# Designing a minibinder against a Deferribacter AIG2-like protein

The target is a gamma-glutamylcyclotransferase AIG2-like domain-containing protein from Deferribacter, possibly just one domain of it: MYEYFFFYGTLRFGCPVSSIILKTAKYITTITLHGNLYLTEDKYPVFVPGSSGTVVGDIFEVPSNLITQLDDYEDINSQYSPYKRVKMIKNNITFWVYAANENFIKQLNKSKKIPSGDWIKFIKKHRHKLVEK

The starting design is an 85-residue minibinder: LLYLAKDIRFLVRQEKKSGNLSEEDIRLIKEIYKKLVELAEKMEKGEITEEELQKSIDEIREIASKIKNKVMKDLFFAIAKFIEN

The predicted pose of the binder on its target:
């Protein structure tokens, strides 16, 4: 059994942990969703769906037996978690997303927006700083 | 690089729970973690050259090559490749 997931952060194709946790999953394509990407105090991203803005992410086909590990990795059962797992639809594909929960949205002003909405682009920015800034 | 610390901790916990980490692997993981923290500090300060960055990455790969646990070895090689690109 398989489920589709939209990953926009540390599990994106090309991120280190993705090659380990998603080893048995299949990368399908990269798409965008409307909304904004925010950087938490712990330096990882949270997606807030919306009618505007653009967030880049990858669709993976994920074996259902990985879902418990993914929920544990995203820590969704903790009272301190910024995430809830919800279903969304785009291009006739239904997929899961670890999106901002109500507690995160209430404290949104404590997080900074990632302007590009692209986690990979954002984290590679530090590499360029070493050379010329 | 704080997000990498979370990934390392998560996988160490998973591999310990399964009984798949030796004391030697744990020692090597701690050594790499220390090097990653030092590297992240220098990168944040802008006090690292391209040559120094590559040397640090090569050192991380050297230590990772000694790790027997495949999950952690593969993680550290993936981290090294990611920082290098």
């Amino acid at each position: 059994m398989y489920e589709y997931f939209f990953f926009y952060g540390t599990l994106r194709f090309g991120c280190p942990v993705s090659s380990i946790i998603l080893k048995t999953a299949k990368y399908i394509t990269t798409i965008t969703l409307h909304g904004n990407l925010y950087l938490t105090e712990d330096k990882y991203p949270v997606f807030v769906p919306g009618s505007s803005g653009t967030v880049v992410g990858d669709i993976f086909e994920v074996p259902s037996n990985l879902i418990t590990q993914l929920d544990d990795y995203e820590d969704i059962n903790s009272q301190y978690s910024p995430y809830k797992r919800v279903k969304m639809i785009k291009n006739n594909i239904t997929f899961w997303v670890y999106a901002a929960n109500e507690n995160f949205i209430k404290q949104l002003n404590k997080s900074k927006k990632i302007p590009s909405g692209d986690w990979i682009k954002f984290i590679k920015k530090h590499r360029h700083k070493l050379v010329e800034k | 690089l704080l997000y990498l610390a979370k990934d390392i901790r998560f996988l160490v916990r998973q591999e310990k729970k399964s009984g798949n980490l030796s004391e030697e692997d744990i020692r090597l993981i701690k050594e790499i973690y220390k090097k990653l923290v030092e590297l992240a500090e220098k990168m944040e300060k802008g006090e690292i050259t391209e040559e120094e960055l590559q040397k640090s990455i090569d050192e991380i790969r050297e230590i990772a090559s000694k790790i027997k646990n495949k999950v952690m070895k593969d993680l550290f090689f993936a981290i090294a490749k990611f920082i290098e690109n």

The target site includes a hydrophobic patch at Pro16, Val17, Ile20 and Ile21, a helical stretch around Tyr73, and a region running from Trp119 to Val131. The binder meets it mainly with helices 1 and 4. All structures and binding outcomes here are computed from models of the interface, not measured.

Each candidate is built on the running best, initially the starting design, and compared with it. Mutations are always in the binder.

## K6R and I48A

Lys6 in helix 1 packs on target Tyr44, while Ile48, in a loop, grazes target Leu130. Do K6R and I48A leave affinity intact?

Prediction: No, affinity actually increases, and this candidate becomes the running best. Arg6 keeps the Tyr44 contact and adds a hydrogen bond to target Tyr73, plausibly through its longer reach. Ala48 forms a backbone-to-backbone hydrogen bond with target Val131. Either mutation could be responsible.

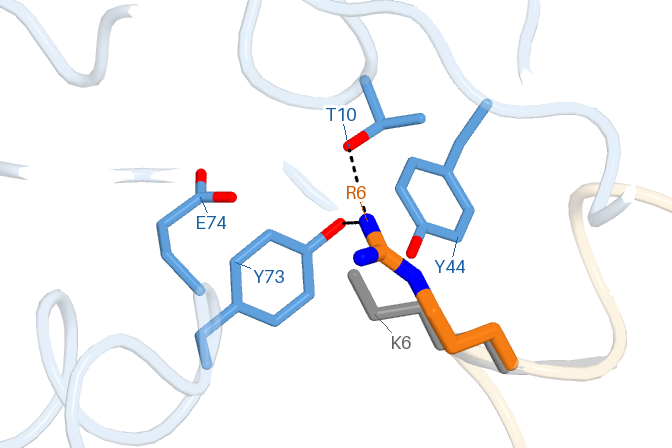
K6R near target Thr10, Tyr44, Tyr73 and Glu74, with the old side chain gray, the new one orange and target residues blue. Dashes in these pictures mark polar contacts in a single prediction; the discussion ignores those that don't recur across predictions.

## D74Q and I83L

In helix 4, Asp74 brushes target Ile20, and Ile83 has a backbone hydrogen bond with target Arg127. Do D74Q and I83L reduce binding?

Prediction: No, binding holds, and the running best stays. Gln74 packs on Ile20, but Leu83 only skims Arg127. Elsewhere, binder Arg13 gains a salt bridge to target Asp72, while binder Gln14 loses its hydrogen bond to target Gln69. Gains and losses may cancel.

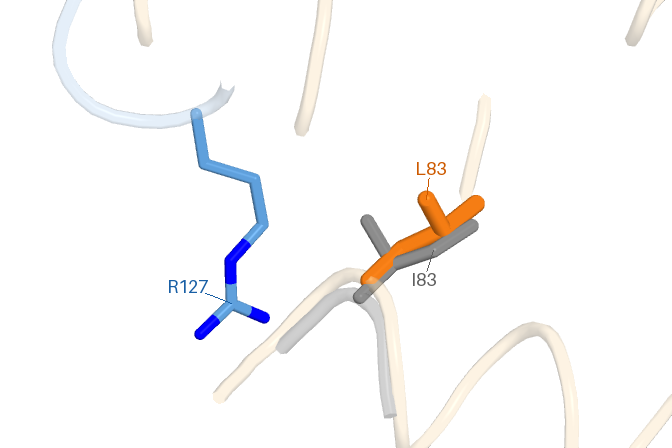
I83L beside target Arg127.

## R6K and F10R

Arg6 touches target Tyr44 and Tyr73, and Phe10 in helix 1 packs on target Ile21, Asp72 and Tyr73. True or false: R6K with F10R strengthens binding.

Prediction: False; binding gets much weaker, and both mutations are dropped. Lys6 lacks the Tyr73 hydrogen bond. Arg10 bonds to the Tyr73 backbone and forms a salt bridge with target Glu74, but leaves Ile21. The new polar contacts probably cannot make up for the lost ring packing and the reversal at position 6.

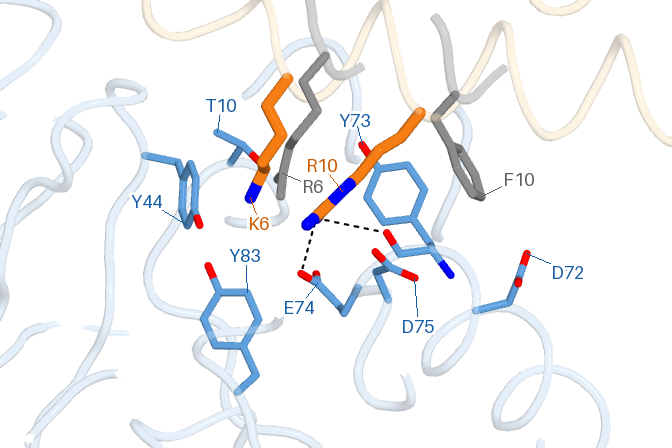
F10R and R6K near target Tyr44, Asp72, Tyr73 and Glu74.

## Y3F and E84Q

Tyr3 in helix 1 rests on target Trp119 and Ile123, and Glu84 in helix 4 lightly touches target Arg127. How does binding shift, if at all, with Y3F and E84Q?

Prediction: It doesn't shift appreciably, so neither mutation is kept. Phe3 holds the same contacts and adds target Thr10, suggesting that the tyrosine hydroxyl is dispensable. Gln84 makes a backbone hydrogen bond with Arg127, to no evident benefit.

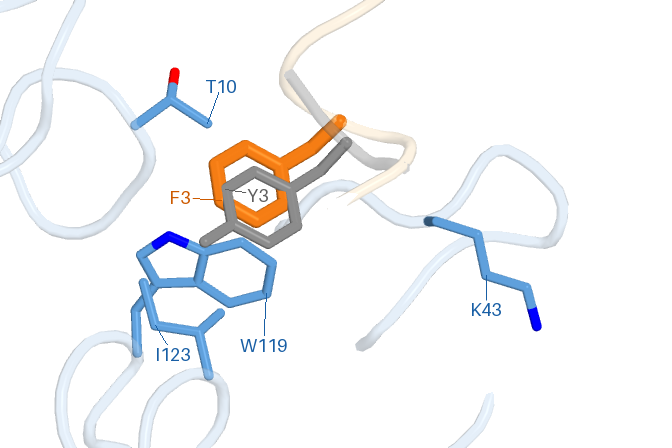
Y3F among target Thr10, Lys43, Trp119 and Ile123.

## A48V and E84D

Ala48 pairs its backbone with that of target Val131, and Glu84 grazes target Arg127. Do A48V and E84D preserve affinity?

Prediction: Yes, affinity is essentially intact, and the running best is unchanged. Val48 keeps the pairing and packs on target Leu130, while Asp84 gains a backbone hydrogen bond with Arg127. Bonds made through the backbone may explain why these positions accept different side chains.

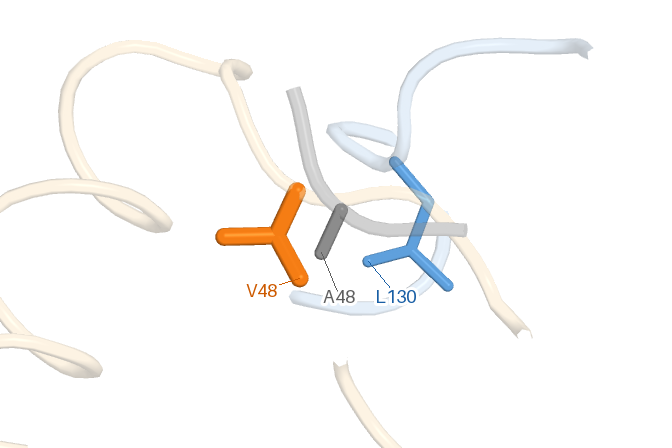
A48V next to target Leu130.

## L11D and E50D

Leu11 in helix 1 packs on target Ile20, and Glu50 in helix 3 has only glancing contact with target Leu130 and Val131. Do L11D and E50D reduce binding?

Prediction: Yes, they reduce it greatly, and the candidate is discarded. The model finds no reliable bound arrangement. Placing a charged aspartate against a hydrophobic patch is the likelier cause, since it would shed water without gaining a partner, but E50D may contribute.

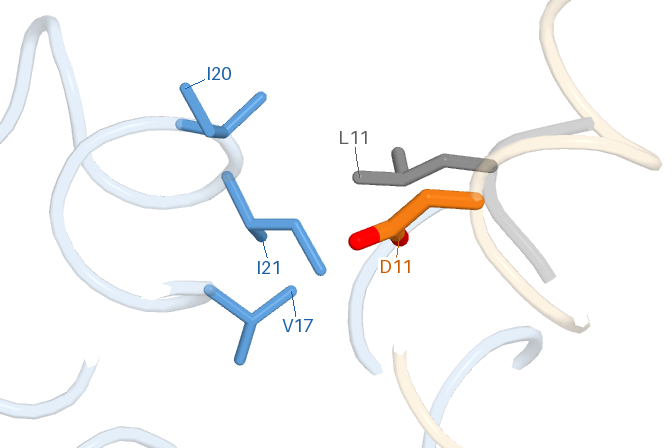
L11D, laid onto the earlier design's pose, near target Val17, Ile20 and Ile21.

## Y3L and A78Y

Tyr3 lies on target Trp119 and Ile123, and Ala78 in helix 4 sits on target Pro16. True or false: Y3L with A78Y strengthens binding.

Prediction: False; binding gets weaker, so the running best stands. Leu3 touches Trp119 and target Lys43 but loses Ile123. Tyr78 spreads over Pro16, Ser19 and Ile20 of the target, and the binder changes position. Losing one ring, accommodating the other, or both may spoil the fit.

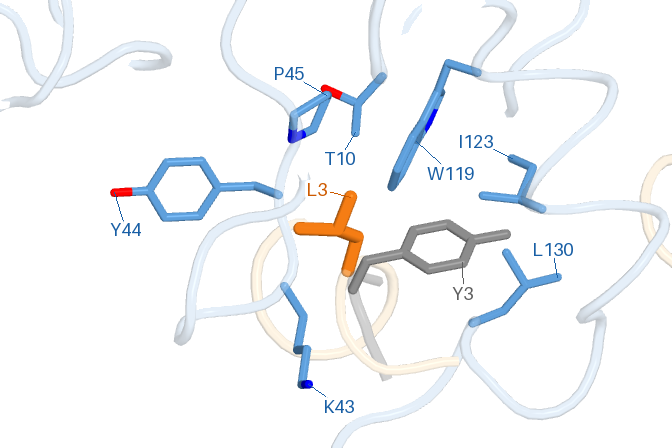
Y3L near target Lys43, Trp119 and Ile123.

## E47I and T49L

These loop residues skim the target's tail, Glu47 at Val131 and Thr49 from Leu130 to Glu132. What happens to binding with E47I and T49L?

Prediction: It shifts downward, and the mutations are left behind. Neither new side chain keeps steady contact with the target, the binder moves, and its Gln14 loses a hydrogen bond to target Asp72. The hydrophobic groups apparently find nothing to pack on, though the contacts don't explain the movement.

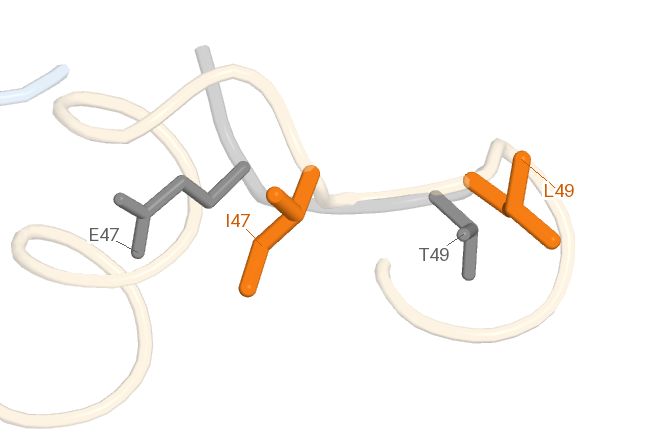
T49L and E47I, with the old binder laid onto the new pose and no target residue close enough to draw.

## L75M and I83L

Leu75 in helix 4 packs on target Pro16 and Ile20, and Ile83 has its backbone hydrogen bond with target Arg127. Is affinity unchanged by L75M and I83L?

Prediction: No, it increases, making this the running best. Met75 keeps the old contacts and also reaches target Val17, Leu83 retains the Arg127 bond, and binder Leu4 settles on Pro16. Flexible methionine may fill the patch better. I83L appeared earlier in a neutral pair, which points toward Met75 without isolating it.

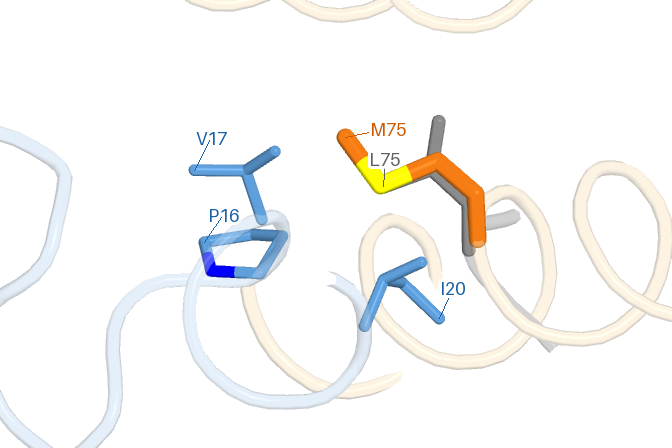
L75M against target Pro16, Val17 and Ile20.

## Q14S and I79Y

Gln14 in helix 1 hydrogen-bonds to target Gln69, and Ile79 in helix 4 packs on target Pro16. Do Q14S and I79Y weaken binding?

Prediction: Yes, by a large margin, and neither is carried forward. Ser14 makes no lasting target contact, probably because it is too short. Tyr79 still touches Pro16, but binder Leu4 no longer does, which may reflect crowding by the ring.

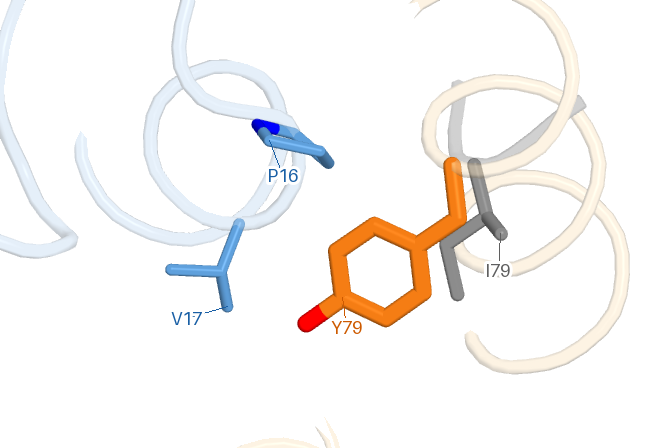
I79Y beside target Pro16 and Val17.

## D7F and F10Y

Asp7 in helix 1 packs on target Val17 and Tyr73 and hydrogen-bonds to the latter. Phe10 lies against target Ile21, Asp72 and Tyr73. True or false: D7F with F10Y improves binding.

Prediction: False; binding gets far weaker, and the running best remains. No dependable complex emerges. Phenylalanine at position 7 cannot make aspartate's hydrogen bond and needs more room, while the added hydroxyl at position 10 may also fit poorly.

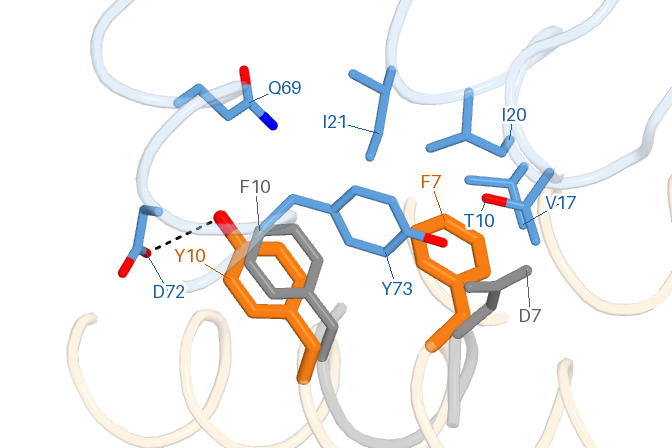
D7F and F10Y near target Val17, Ile21, Asp72 and Tyr73.

## L4V and D7M

Leu4 in helix 1 touches target Pro16, and Asp7 contacts target Val17 and bonds to Tyr73. Which way, if any, does binding move with L4V and D7M?

Prediction: It moves sharply downward, and the candidate is set aside. Again the model cannot place the binder with confidence. A second nonpolar replacement for Asp7 faring this way suggests that its hydrogen bond or small size matters, although shortening Leu4 could add to the loss.

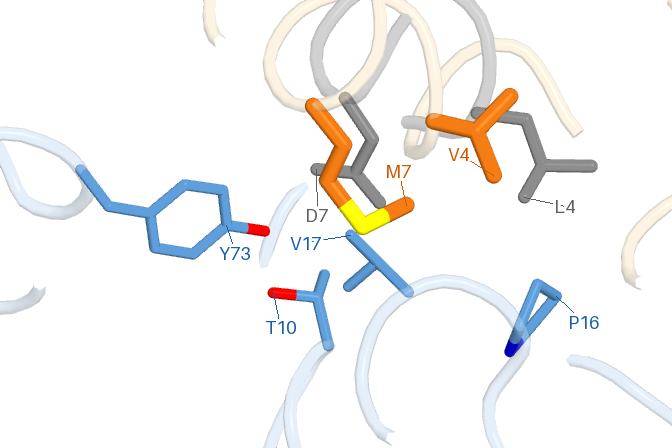
D7M and L4V near target Thr10, Pro16, Val17 and Tyr73.

## F10N and E47R

Phe10 packs on target Ile21, Asp72 and Tyr73, while Glu47 brushes target Val131. Do F10N and E47R leave affinity intact?

Prediction: No, affinity drops steeply, and both are rejected. Asn10 touches Tyr73 and bonds to its backbone but misses Ile21, and Arg47 finds no stable partner. The binder shifts, separating its Leu11, Gln14 and Ala48 from target Ile20, Gln69 and Val131, respectively. The phenyl ring may have been holding helix 1 in place.

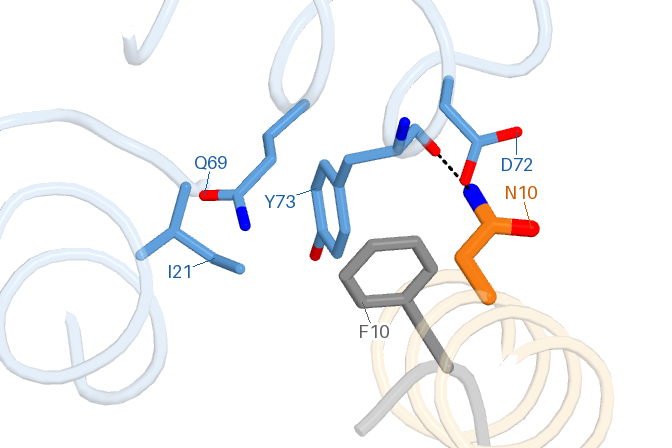
F10N near target Ile21, Gln69, Asp72 and Tyr73.

## F10M and Q14N

Phe10 reaches target Ile21, Asp72 and Tyr73, and one helical turn away Gln14 bonds to target Gln69. Do F10M and Q14N reduce binding?

Prediction: Yes, severely, so the running best is retained. Met10 packs on target Tyr73 and Asp75, away from Ile21, and the shorter Asn14 only grazes Asp72 and Tyr73. Binder Leu11 also leaves target Ile20. Hydrophobicity alone may not replace the ring's shape, but the lost Gln69 bond clouds that reading.

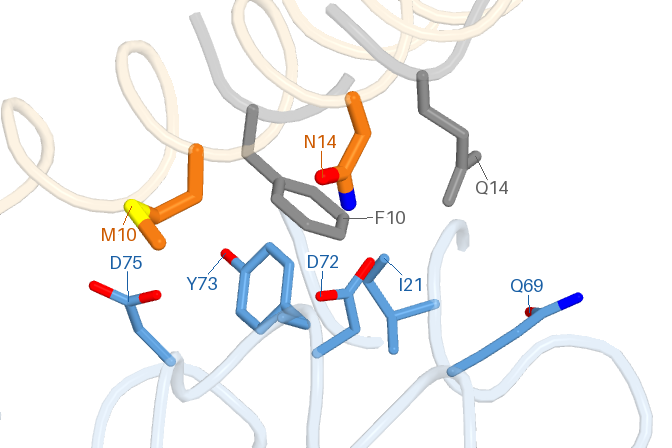
F10M and Q14N near target Ile21, Gln69, Asp72, Tyr73 and Asp75.

## D7F and L83K

Asp7 sits against target Val17 and bonds to Tyr73, and Leu83 has a backbone hydrogen bond with target Arg127. True or false: D7F with L83K strengthens binding.

Prediction: False; binding gets much weaker, and the pair is not adopted. The bound position is once more unresolved. Every candidate lacking Asp7 has behaved this way, so D7F is the stronger suspect, and little can be concluded about Lys83.

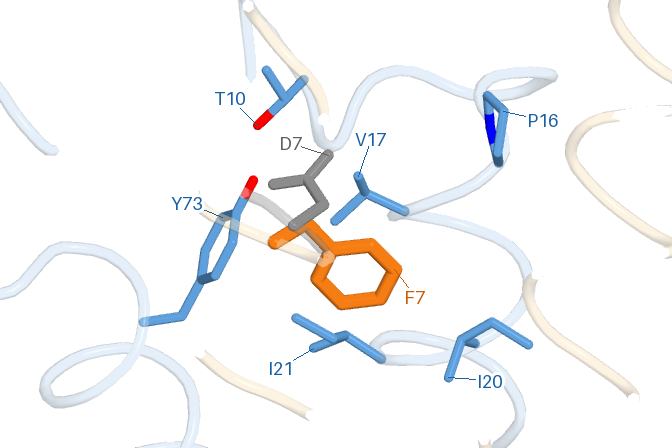
D7F among target Thr10, Val17, Ile20 and Tyr73.

## Q14K and M75L

Gln14 hydrogen-bonds to target Gln69, and Met75 covers target Pro16, Val17 and Ile20. How does binding respond, if at all, to Q14K and M75L?

Prediction: It shifts far downward, and the running best stays. Lys14 merely brushes Gln69, and Leu75 does not reach Val17. Earlier designs tolerated Leu75, so the size of the drop suggests that lysine is a poor substitute for glutamine's amide.

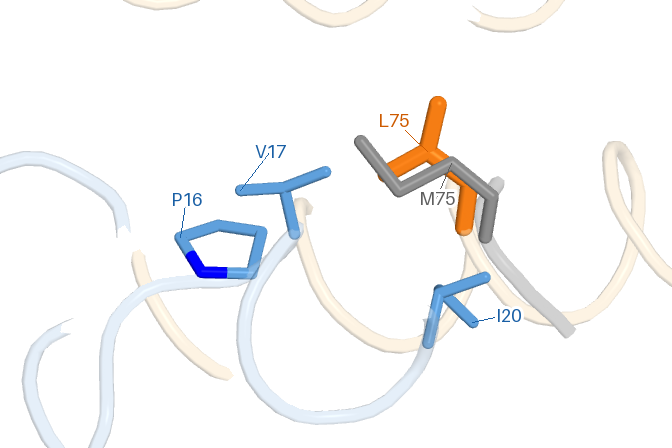
M75L against target Pro16, Val17 and Ile20.

## A78E and L83K

Ala78 packs on target Pro16, and Leu83 has its backbone hydrogen bond with target Arg127. Do A78E and L83K leave affinity where it was?

Prediction: No, affinity increases, and this becomes the running best. Glu78 keeps Pro16 and adds packing and a hydrogen bond with target Ser19, apparently suiting the patch's polar edge. Lys83 retains the backbone bond, and binder Glu50 forms a salt bridge with Arg127. The credit cannot be divided, but Lys83 is tolerated here, which further implicates D7F in the earlier pairing.

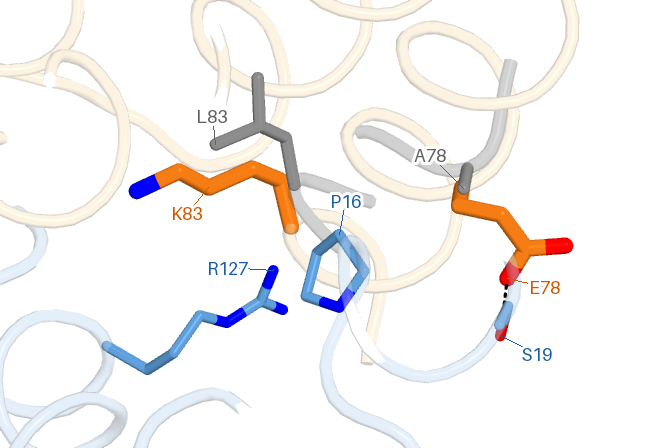
A78E and L83K with target Pro16, Ser19 and Arg127.

## The final design

The overall best carries K6R, I48A, L75M, A78E and I83K, the last by way of leucine: LLYLARDIRFLVRQEKKSGNLSEEDIRLIKEIYKKLVELAEKMEKGEATEEELQKSIDEIREIASKIKNKVMKDMFFEIAKFKEN

Its modelled interface is confident, and its predicted binding is far better than that of the starting design.

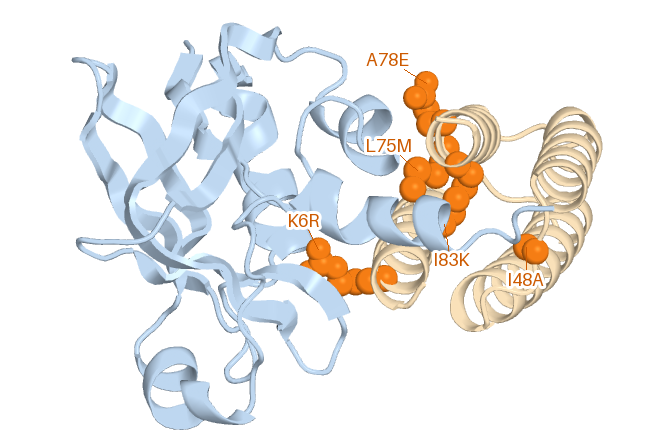
The final complex, with the target pale blue, the binder pale orange and side chains that differ from the start as orange spheres.

## What this target wants

Because mutations came in pairs, each preference is an inference. In helix 1, the predictions favor small, polar Asp7 and the longer Arg6, both hydrogen-bonding to target Tyr73. They also favor Phe10 between target Ile21 and Tyr73, Gln14 reaching target Gln69, and an aromatic residue at position 3 against target Trp119 and Ile123.

On the target's Pro16, Val17 and Ile20 patch, they favor nonpolar packing from Leu11, Met75 and Ile79, with Glu78 bonding to target Ser19 at the edge. Binder Phe82 also packs on Pro16 and Ile123, but is never varied. Positions 48, 83 and 84 form backbone hydrogen bonds and appear more permissive.

The predictions argue against nonpolar replacements for Asp7, substitutions at Phe10 or Gln14, and a negative charge at position 11. Tyrosine at 78 or 79 and hydrophobic side chains at loop positions 47 and 49 also appear only in candidates with weaker predicted binding.